Side-chain replacements in a minibinder against tail completion protein gp17

A tryptophan on a β-strand is the most distinctive residue of this site on gp17, a tail completion protein from Sphingomonadaceae. Around it lie aliphatic side chains, arginines, aspartates and a proline-containing loop. The binder is a 66-residue helical miniprotein. All structures are computed, and the effect of each change is inferred from the modelled interface rather than measured.

Target sequence: MAISAVLRDVLRDADAVQSFVAERVYRDERPQADPLPAIVIQLISDPRPLTFSGPQSLRRAWLTVECLSTSRGEADAIAETVVVEIDGRAVVERPEVESTRIIDVRNDSSRTNGALATTFRTAIDVMVWHYPSN

Starting binder: SEDDVSDEELRQFIDYLRAKAGDLDDPALMAELTEEYIRQQSEKDPDFDSAFYQMMAEYFREQAQQ

Computed backbone of the complex, before any changes:
């Protein structure tokens, strides 16, 4: 299972996250017309180790977790909840995941042409040390 | 080494990339920016360990070829 799919499942299974977004945790992009609030997870990089003689199979992936809402405060609240669920090894109980570290949290907003409301985003950059299947 | 990058170093690199590439959705641009970052840091500090950033630049170059 791809590491971004593992993280999606972790967040989708968390009751506190479900209270905000229900099942709306997506990889790569939110489907057009799907409602907010939602979470989108993007894999930015997952480079392979330079040699097989180092920490074998262990990789460091860079993921962004985007918490989206029509409310600035709700986007921030979702992000706080996500941080609680994924920060540190003790809270991510998957055999593929060795550890996680939150690197940065940032805010922005956007408005699509024709959209009636602004989408607020709180984006979390997280490093995930993981064991790929091959 | 590739594994020795601190959280602060990662944050600085991520901030650099996002300031210049925005949504991080252009692998060719991200590779170019990473290579530039290596040059800038190496000019400031001759002991700059570029291994992590070289690995990142290679990753982005490979993504750009797809």
């Amino acid at each position: 299972m791809a590491i971004s799919a593992v993280l999606r499942d972790v967040l989708r299974d968390a009751d506190a996250v479900q209270s905000f977004v229900a099942e709306r945790v997506y990889r790569d992009e939110r489907p057009q017309a799907d409602p907010l609030p939602a979470i989108v997870i993007q894999l930015i990089s997952d480079p392979r180790p330079l040699t097989f003689s180092g920490p074998q199979s262990l990789r460091r992936a860079w993921l962004t977790v985007e918490c989206l809402s029509t409310s600035r405060g709700e986007a921030d609240a979702i992000a706080e909840t996500v941080v609680v669920e994924i920060d540190g090894r003790a809270v991510v109980e998957r055999p593929e995941v060795e550890s996680t570290r939150i690197i940065d949290v940032r805010n922005d907003s956007s408005r699509t042409n024709g959209a009636l409301a602004t989408t607020f985003r709180t984006a979390i950059d997280v490093m995930v040390w993981h064991y790929p299947s091959n | 080494s590739e594994d020795d990058v601190s959280d602060e170093e990662l944050r600085q690199f991520i901030d650099y990339l996002r300031a210049k590439a925005g949504d991080l959705d252009d692998p060719a641009l991200m590779a170019e920016l990473t290579e530039e970052y290596i040059r800038q840091q190496s000019e400031k500090d001759p002991d700059f360990d570029s291994a992590f950033y070289q690995m990142m630049a290679e990753y982005f170059r490979e993504q750009a070829q797809q």

Binder helix 1 crosses target Trp62, Ile103 and Asp125, while helix 3 lies along target Ile44 to Pro47. Each variant is made from, and compared with, the best design so far, called the template. All replacements are in the binder.

The first variant, D15N with F60Y, is predicted to be severely damaging, and no reliable complex emerges. Binder Asp15 in helix 1 sits near the like-charged target Asp104, so an amide might seem helpful. Binder Phe60 in helix 3 rests on target Ile44 and Ser45, where an added hydroxyl may be hard to accommodate. The two effects cannot be separated.

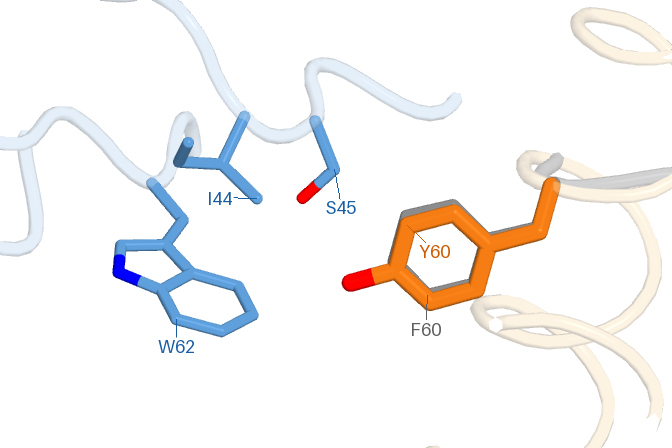
F60Y overlaid on the template pose near target Ile44, Ser45 and Trp62, with the old side chain gray, the new one orange and target residues blue. Only one of the repeated predictions is pictured each time, with dashes for its possible hydrogen bonds; only those that persist from model to model count as bonds in the text.

Combining L10R, L17I and R18F in helix 1 is expected to give a far weaker binder, again without a dependable pose. Arginine brings charge to where Leu10 covers target Ile103 and Met127, and isoleucine reshapes the contact with target Trp62. Phenylalanine can form neither Arg18's hydrogen bond to target Thr64 nor its salt bridge to Asp125.

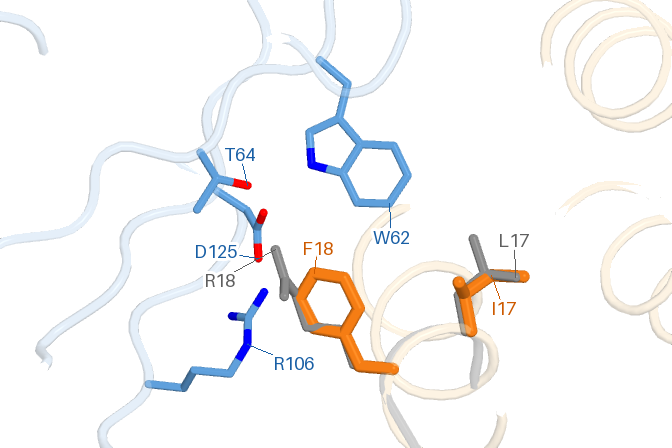
R18F and L17I overlaid on the template pose, with target Trp62, Thr64, Arg106 and Asp125.

The pair D15H and R18Y is predicted to be damaging. His15 replaces a repulsion with a hydrogen bond to target Asp104. Tyr18 touches target Arg106, but the arginine's bonds to Thr64 and Asp125 are gone, as is the salt bridge from binder Asp23 to target Arg121. These losses may outweigh the gain.

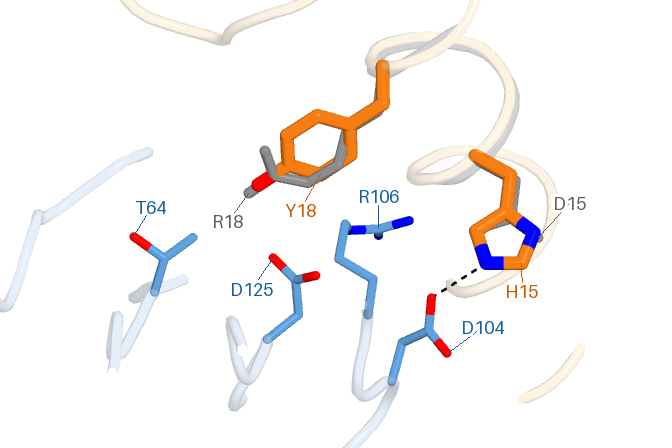
R18Y and D15H with target Thr64, Asp104, Arg106 and Asp125.

R11K with M56N is predicted to be advantageous and becomes the template. In helix 1, Lys11 gives up the arginine's hydrogen bond to the backbone of target Ile103 and forms a salt bridge with Asp104. In helix 3, Asn56 exchanges methionine's contacts with target Ser45 and Trp62 for a hydrogen bond to Ser45. Both residues find complementary polar partners, so either could account for the gain.

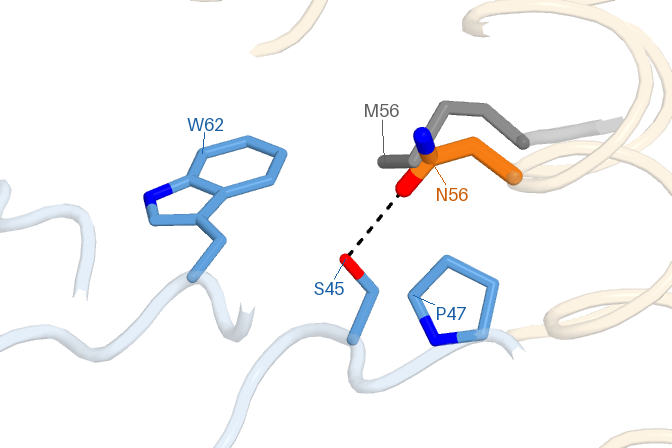
M56N with target Ser45, Pro47 and Trp62.

A far weaker binder is expected from L10K with F60Y, and the model finds no convincing placement. Lysine puts a charge where Leu10 meets the nonpolar target Ile103 and Met127, plausibly a costly burial. Tyrosine at binder position 60 is again a possible contributor.

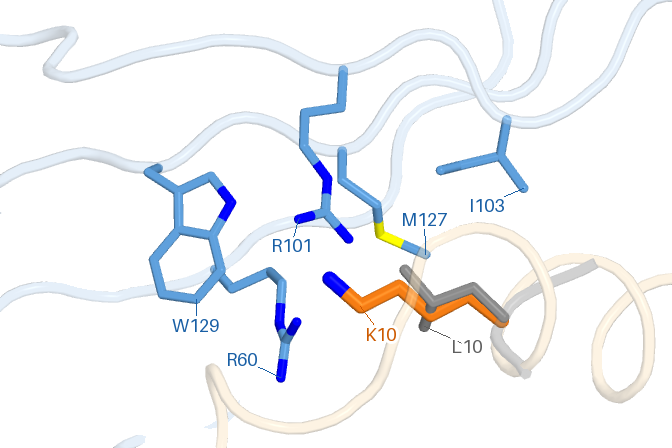
L10K overlaid on the template pose, with target Arg101, Ile103 and Met127.

K11R with L24I is predicted to be strongly damaging. The restored Arg11 returns to target Ile103 and abandons the salt bridge to Asp104. Ile24, in the loop after helix 1, touches target Ile44 and Trp62 just as leucine does. The lost charge pair may matter, but the contacts hardly explain so large a decline.

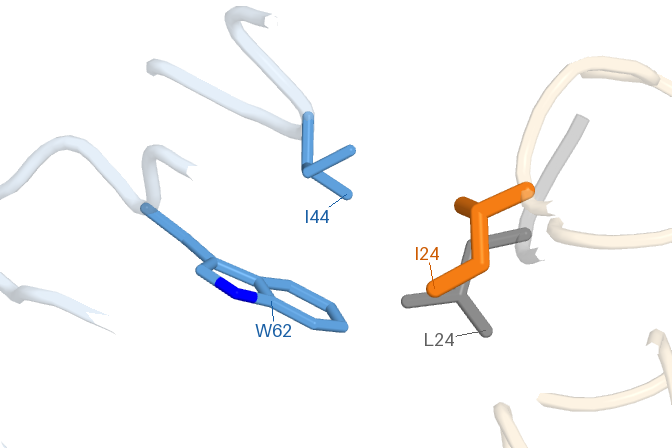
L24I with target Ile44 and Trp62.

With D3M and I14W, predicted binding is much weaker. Met3, near the N-terminus, only grazes the target. Trp14, in helix 1, keeps target Trp62 and reaches Met127 but leaves Ile103 and Asp125. Binder Leu10 also loses Ile103, and Arg18 its bond to target Thr64, suggesting that the bulky indole unseats the helix.

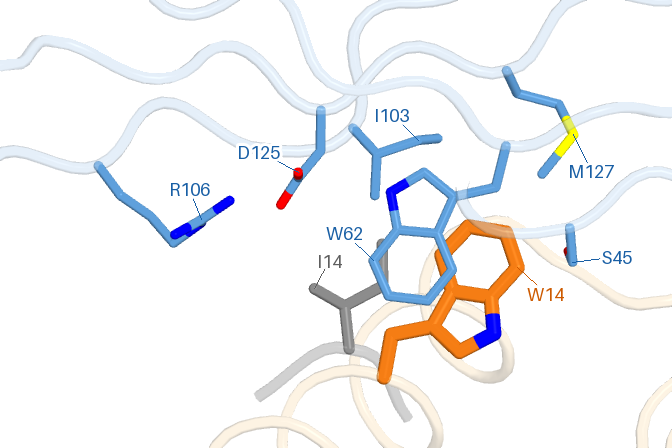
I14W with target Trp62, Ile103, Asp125 and Met127.

The variant carrying D3W, V5Y and Y59K is expected to be a much weaker binder. Trp3 gains contact with target Trp129, and Tyr5 keeps valine's backbone hydrogen bond to target Arg101. In helix 3, Lys59 scarcely reaches the target's Ser45 to Pro47 stretch, which tyrosine covers. Losing that broad ring is a plausible cause.

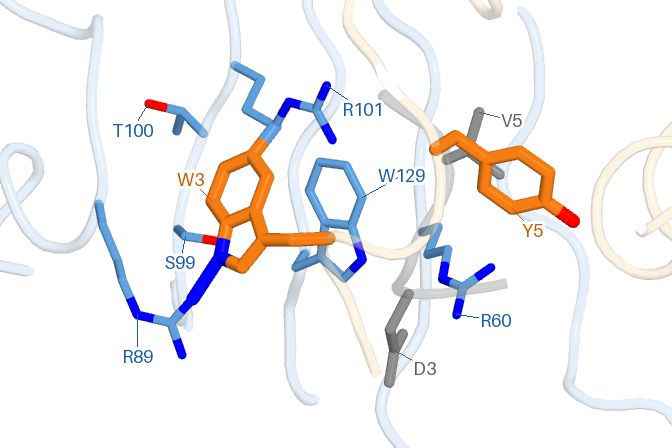
D3W and V5Y near target Arg60, Arg101 and Trp129, with the old binder overlaid on the new pose.

Together, S6T, R18Y and M55A are predicted to be advantageous, and all pass into the template. Thr6, just before helix 1, makes no lasting contact. Tyr18 lies against target Arg106 and, unlike in the earlier R18Y variant, hydrogen bonds to Asp125. A neutral ring here plausibly relieves repulsion from Arg106 while retaining a polar partner. In helix 3, the smaller Ala55 touches target Pro47 and Leu50 rather than Pro47 and Pro49.

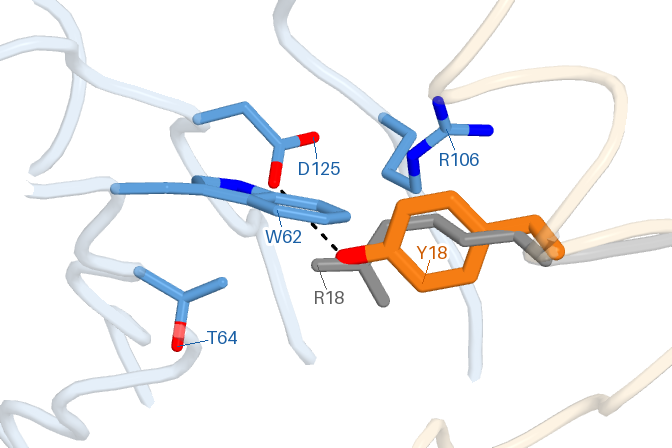
R18Y with target Trp62, Thr64, Arg106 and Asp125.

I14M with E35Q is predicted to be severely damaging and yields no trustworthy pose. Methionine replaces the branched Ile14 that meets target Trp62, Ile103 and Asp125, while binder Glu35 in helix 2 has no persistent target contact. Both changes are chemically mild, and the contacts offer no explanation.

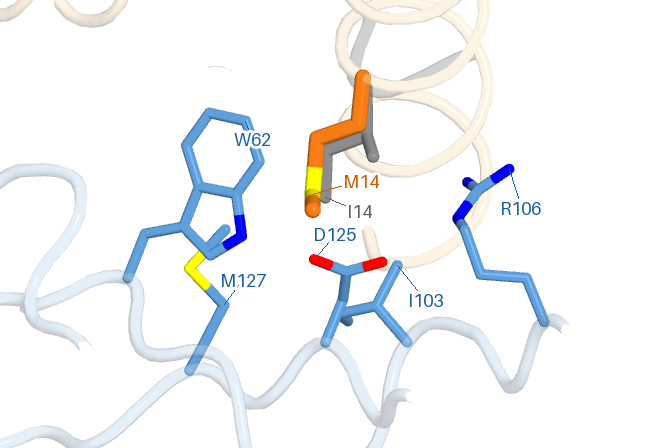
I14M overlaid on the template pose, with target Trp62, Ile103, Asp125 and Met127.

D15L and A55I together are expected to weaken binding greatly, leaving the placement uncertain. Leucine removes the like charge near target Asp104 but sets a nonpolar group beside it. Isoleucine adds branched bulk where Ala55 meets target Pro47 and Leu50. Methionine fits there in earlier templates, so shape may matter more than size.

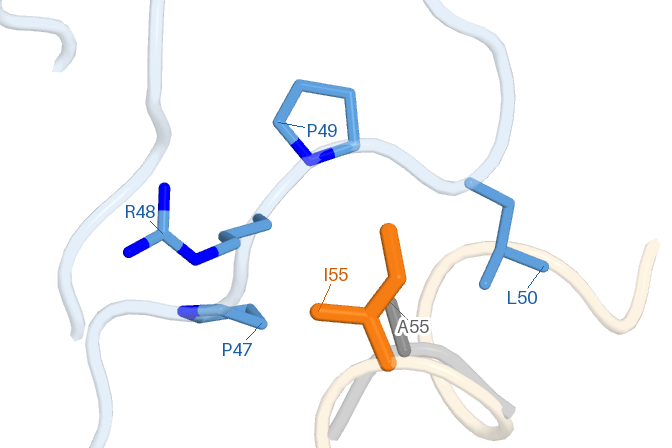
A55I overlaid on the template pose beside target Pro47 to Leu50.

Pairing I14M with K20N is predicted to be advantageous, giving a new template. Met14 keeps the isoleucine's partners and extends to target Met127, as suits a flexible nonpolar chain. Binder Tyr18 now reaches target Trp62, and binder Asp3 forms a salt bridge with target Arg60. Position 20 in helix 1 has no stable target contact as lysine or asparagine. The contrast with the E35Q pairing suggests that residues outside the interface matter, so Met14 cannot take sole credit.

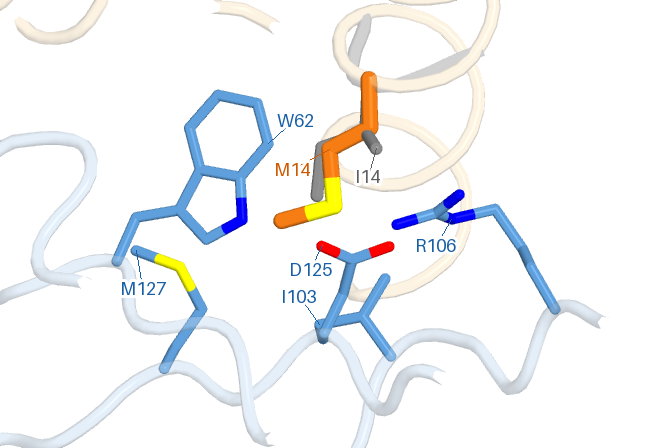
I14M with target Trp62, Ile103, Asp125 and Met127.

A weaker binder is expected from Y18H with Y59L. His18 preserves the hydrogen bonds to target Arg106 and Asp125 but no longer reaches Trp62. Leu59 still meets target Ser45 to Pro47, and binder Asp3 loses its salt bridge. The smaller side chains probably cover less surface.

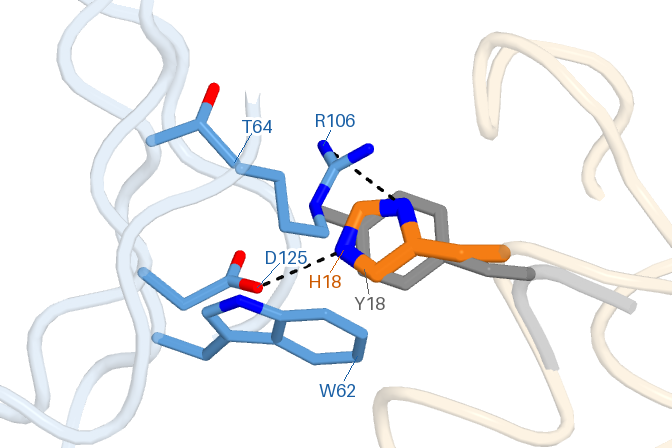
Y18H with target Trp62, Arg106 and Asp125.

D15N with F52Y is predicted to be highly damaging, with no well-defined complex. Asn15 again neutralizes the charge near target Asp104. In helix 3, tyrosine adds a hydroxyl where Phe52 lies against target Arg60 and Met127, perhaps leaving it without a partner. Either replacement could be responsible.

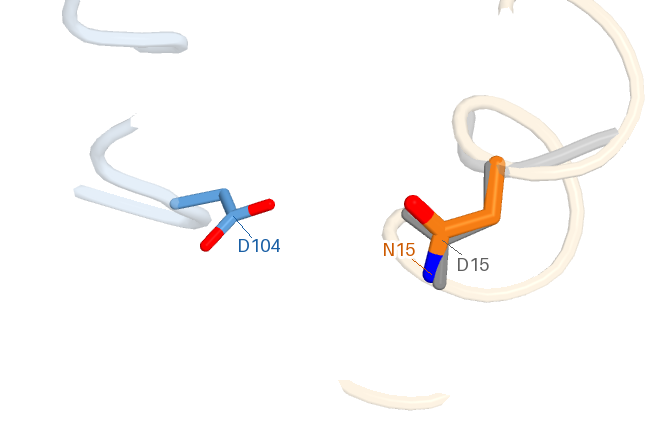
D15N overlaid on the template pose beside target Asp104.

Introducing K11L, L24T and F52R is expected to make a far weaker binder, for which no credible pose is found. Leu11 cannot form a salt bridge with target Asp104, and Thr24 offers less nonpolar surface to target Ile44 and Trp62. Arg52 would set a positive charge beside target Arg60.

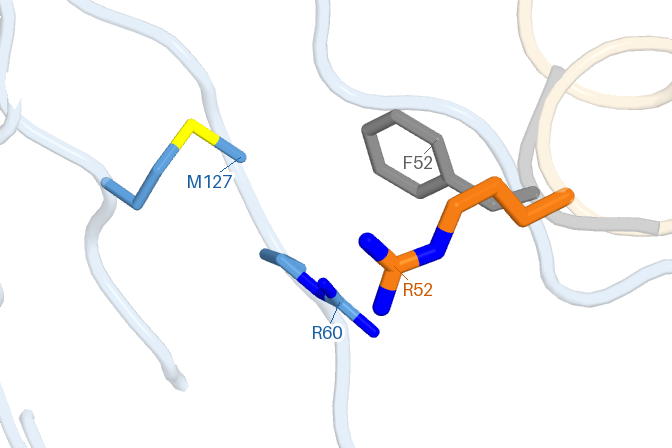
F52R overlaid on the template pose, with target Arg60 and Met127.

For F13L with M14Q, the prediction is a large loss of binding and a shifted pose. In helix 1, Leu13 loses phenylalanine's marginal contact with target Trp62, and Gln14 holds none of methionine's contacts. Binder Leu10 also leaves target Ile103. A polar amide probably suits this largely nonpolar patch poorly.

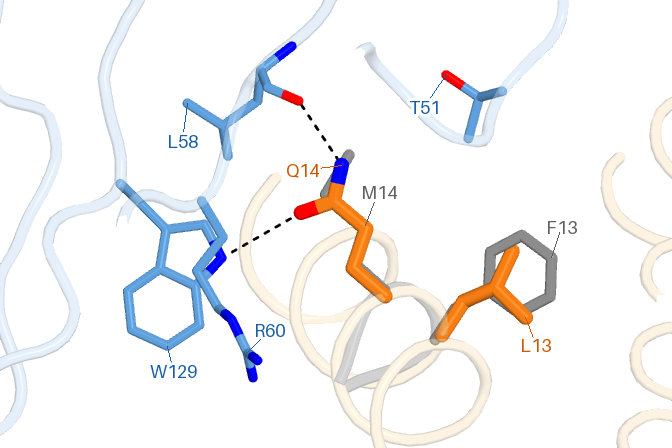
M14Q and F13L with target Thr51, Leu58, Arg60 and Trp129, the old binder overlaid on the new pose.

L24Y with Y59R is predicted to be severely damaging, and the binder has no reliable position. Tyrosine may crowd the space that Leu24 fills against target Ile44 and Trp62. Arginine removes the ring lying over target Ser45 to Pro47 and brings positive charge toward the loop bearing target Arg48.

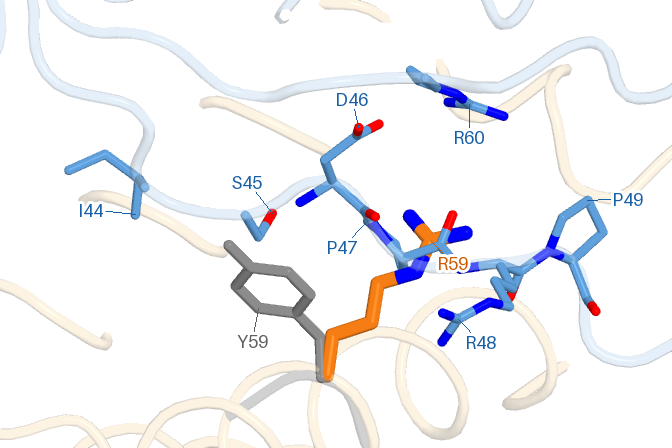
Y59R overlaid on the template pose, with target Ser45, Asp46, Pro47 and Arg48.

The best design carries S6T, R11K, I14M, R18Y, K20N, M55A and M56N. It is expected to be a far stronger binder than the starting design, and its interface is modelled with confidence.

Final binder: SEDDVTDEELKQFMDYLYANAGDLDDPALMAELTEEYIRQQSEKDPDFDSAFYQANAEYFREQAQQ

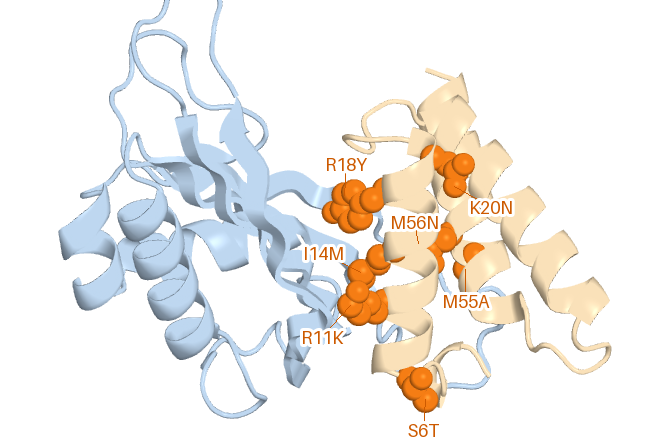
The final complex, with the target pale blue, the binder pale orange and side chains that differ from the start as orange spheres.

The predictions favor nonpolar, moderately sized side chains over target Trp62, Ile103, Met127 and Ile44, supplied by binder Leu10, Met14, Leu17 and Leu24. At the polar edge, they favor binder Lys11 opposite target Asp104, a tyrosine at binder position 18 that reaches target Trp62, Arg106 and Asp125, and acidic binder residues (Asp3, Asp7, Glu62) opposite target Arg60, Arg101 and Arg48. Helix 3 fares best with aromatic Phe52, Tyr59 and Phe60, a small Ala55, and Asn56 bonded to target Ser45.

The predictions disfavor positive charge at binder positions 10, 52 and 59, tryptophan or glutamine at 14, and tyrosine at 52 or 60. Every variant replacing binder Leu24 or Asp15 also fares worse, despite the latter's like-charged neighbor. Because replacements always occur in groups, these preferences for individual positions remain inferences.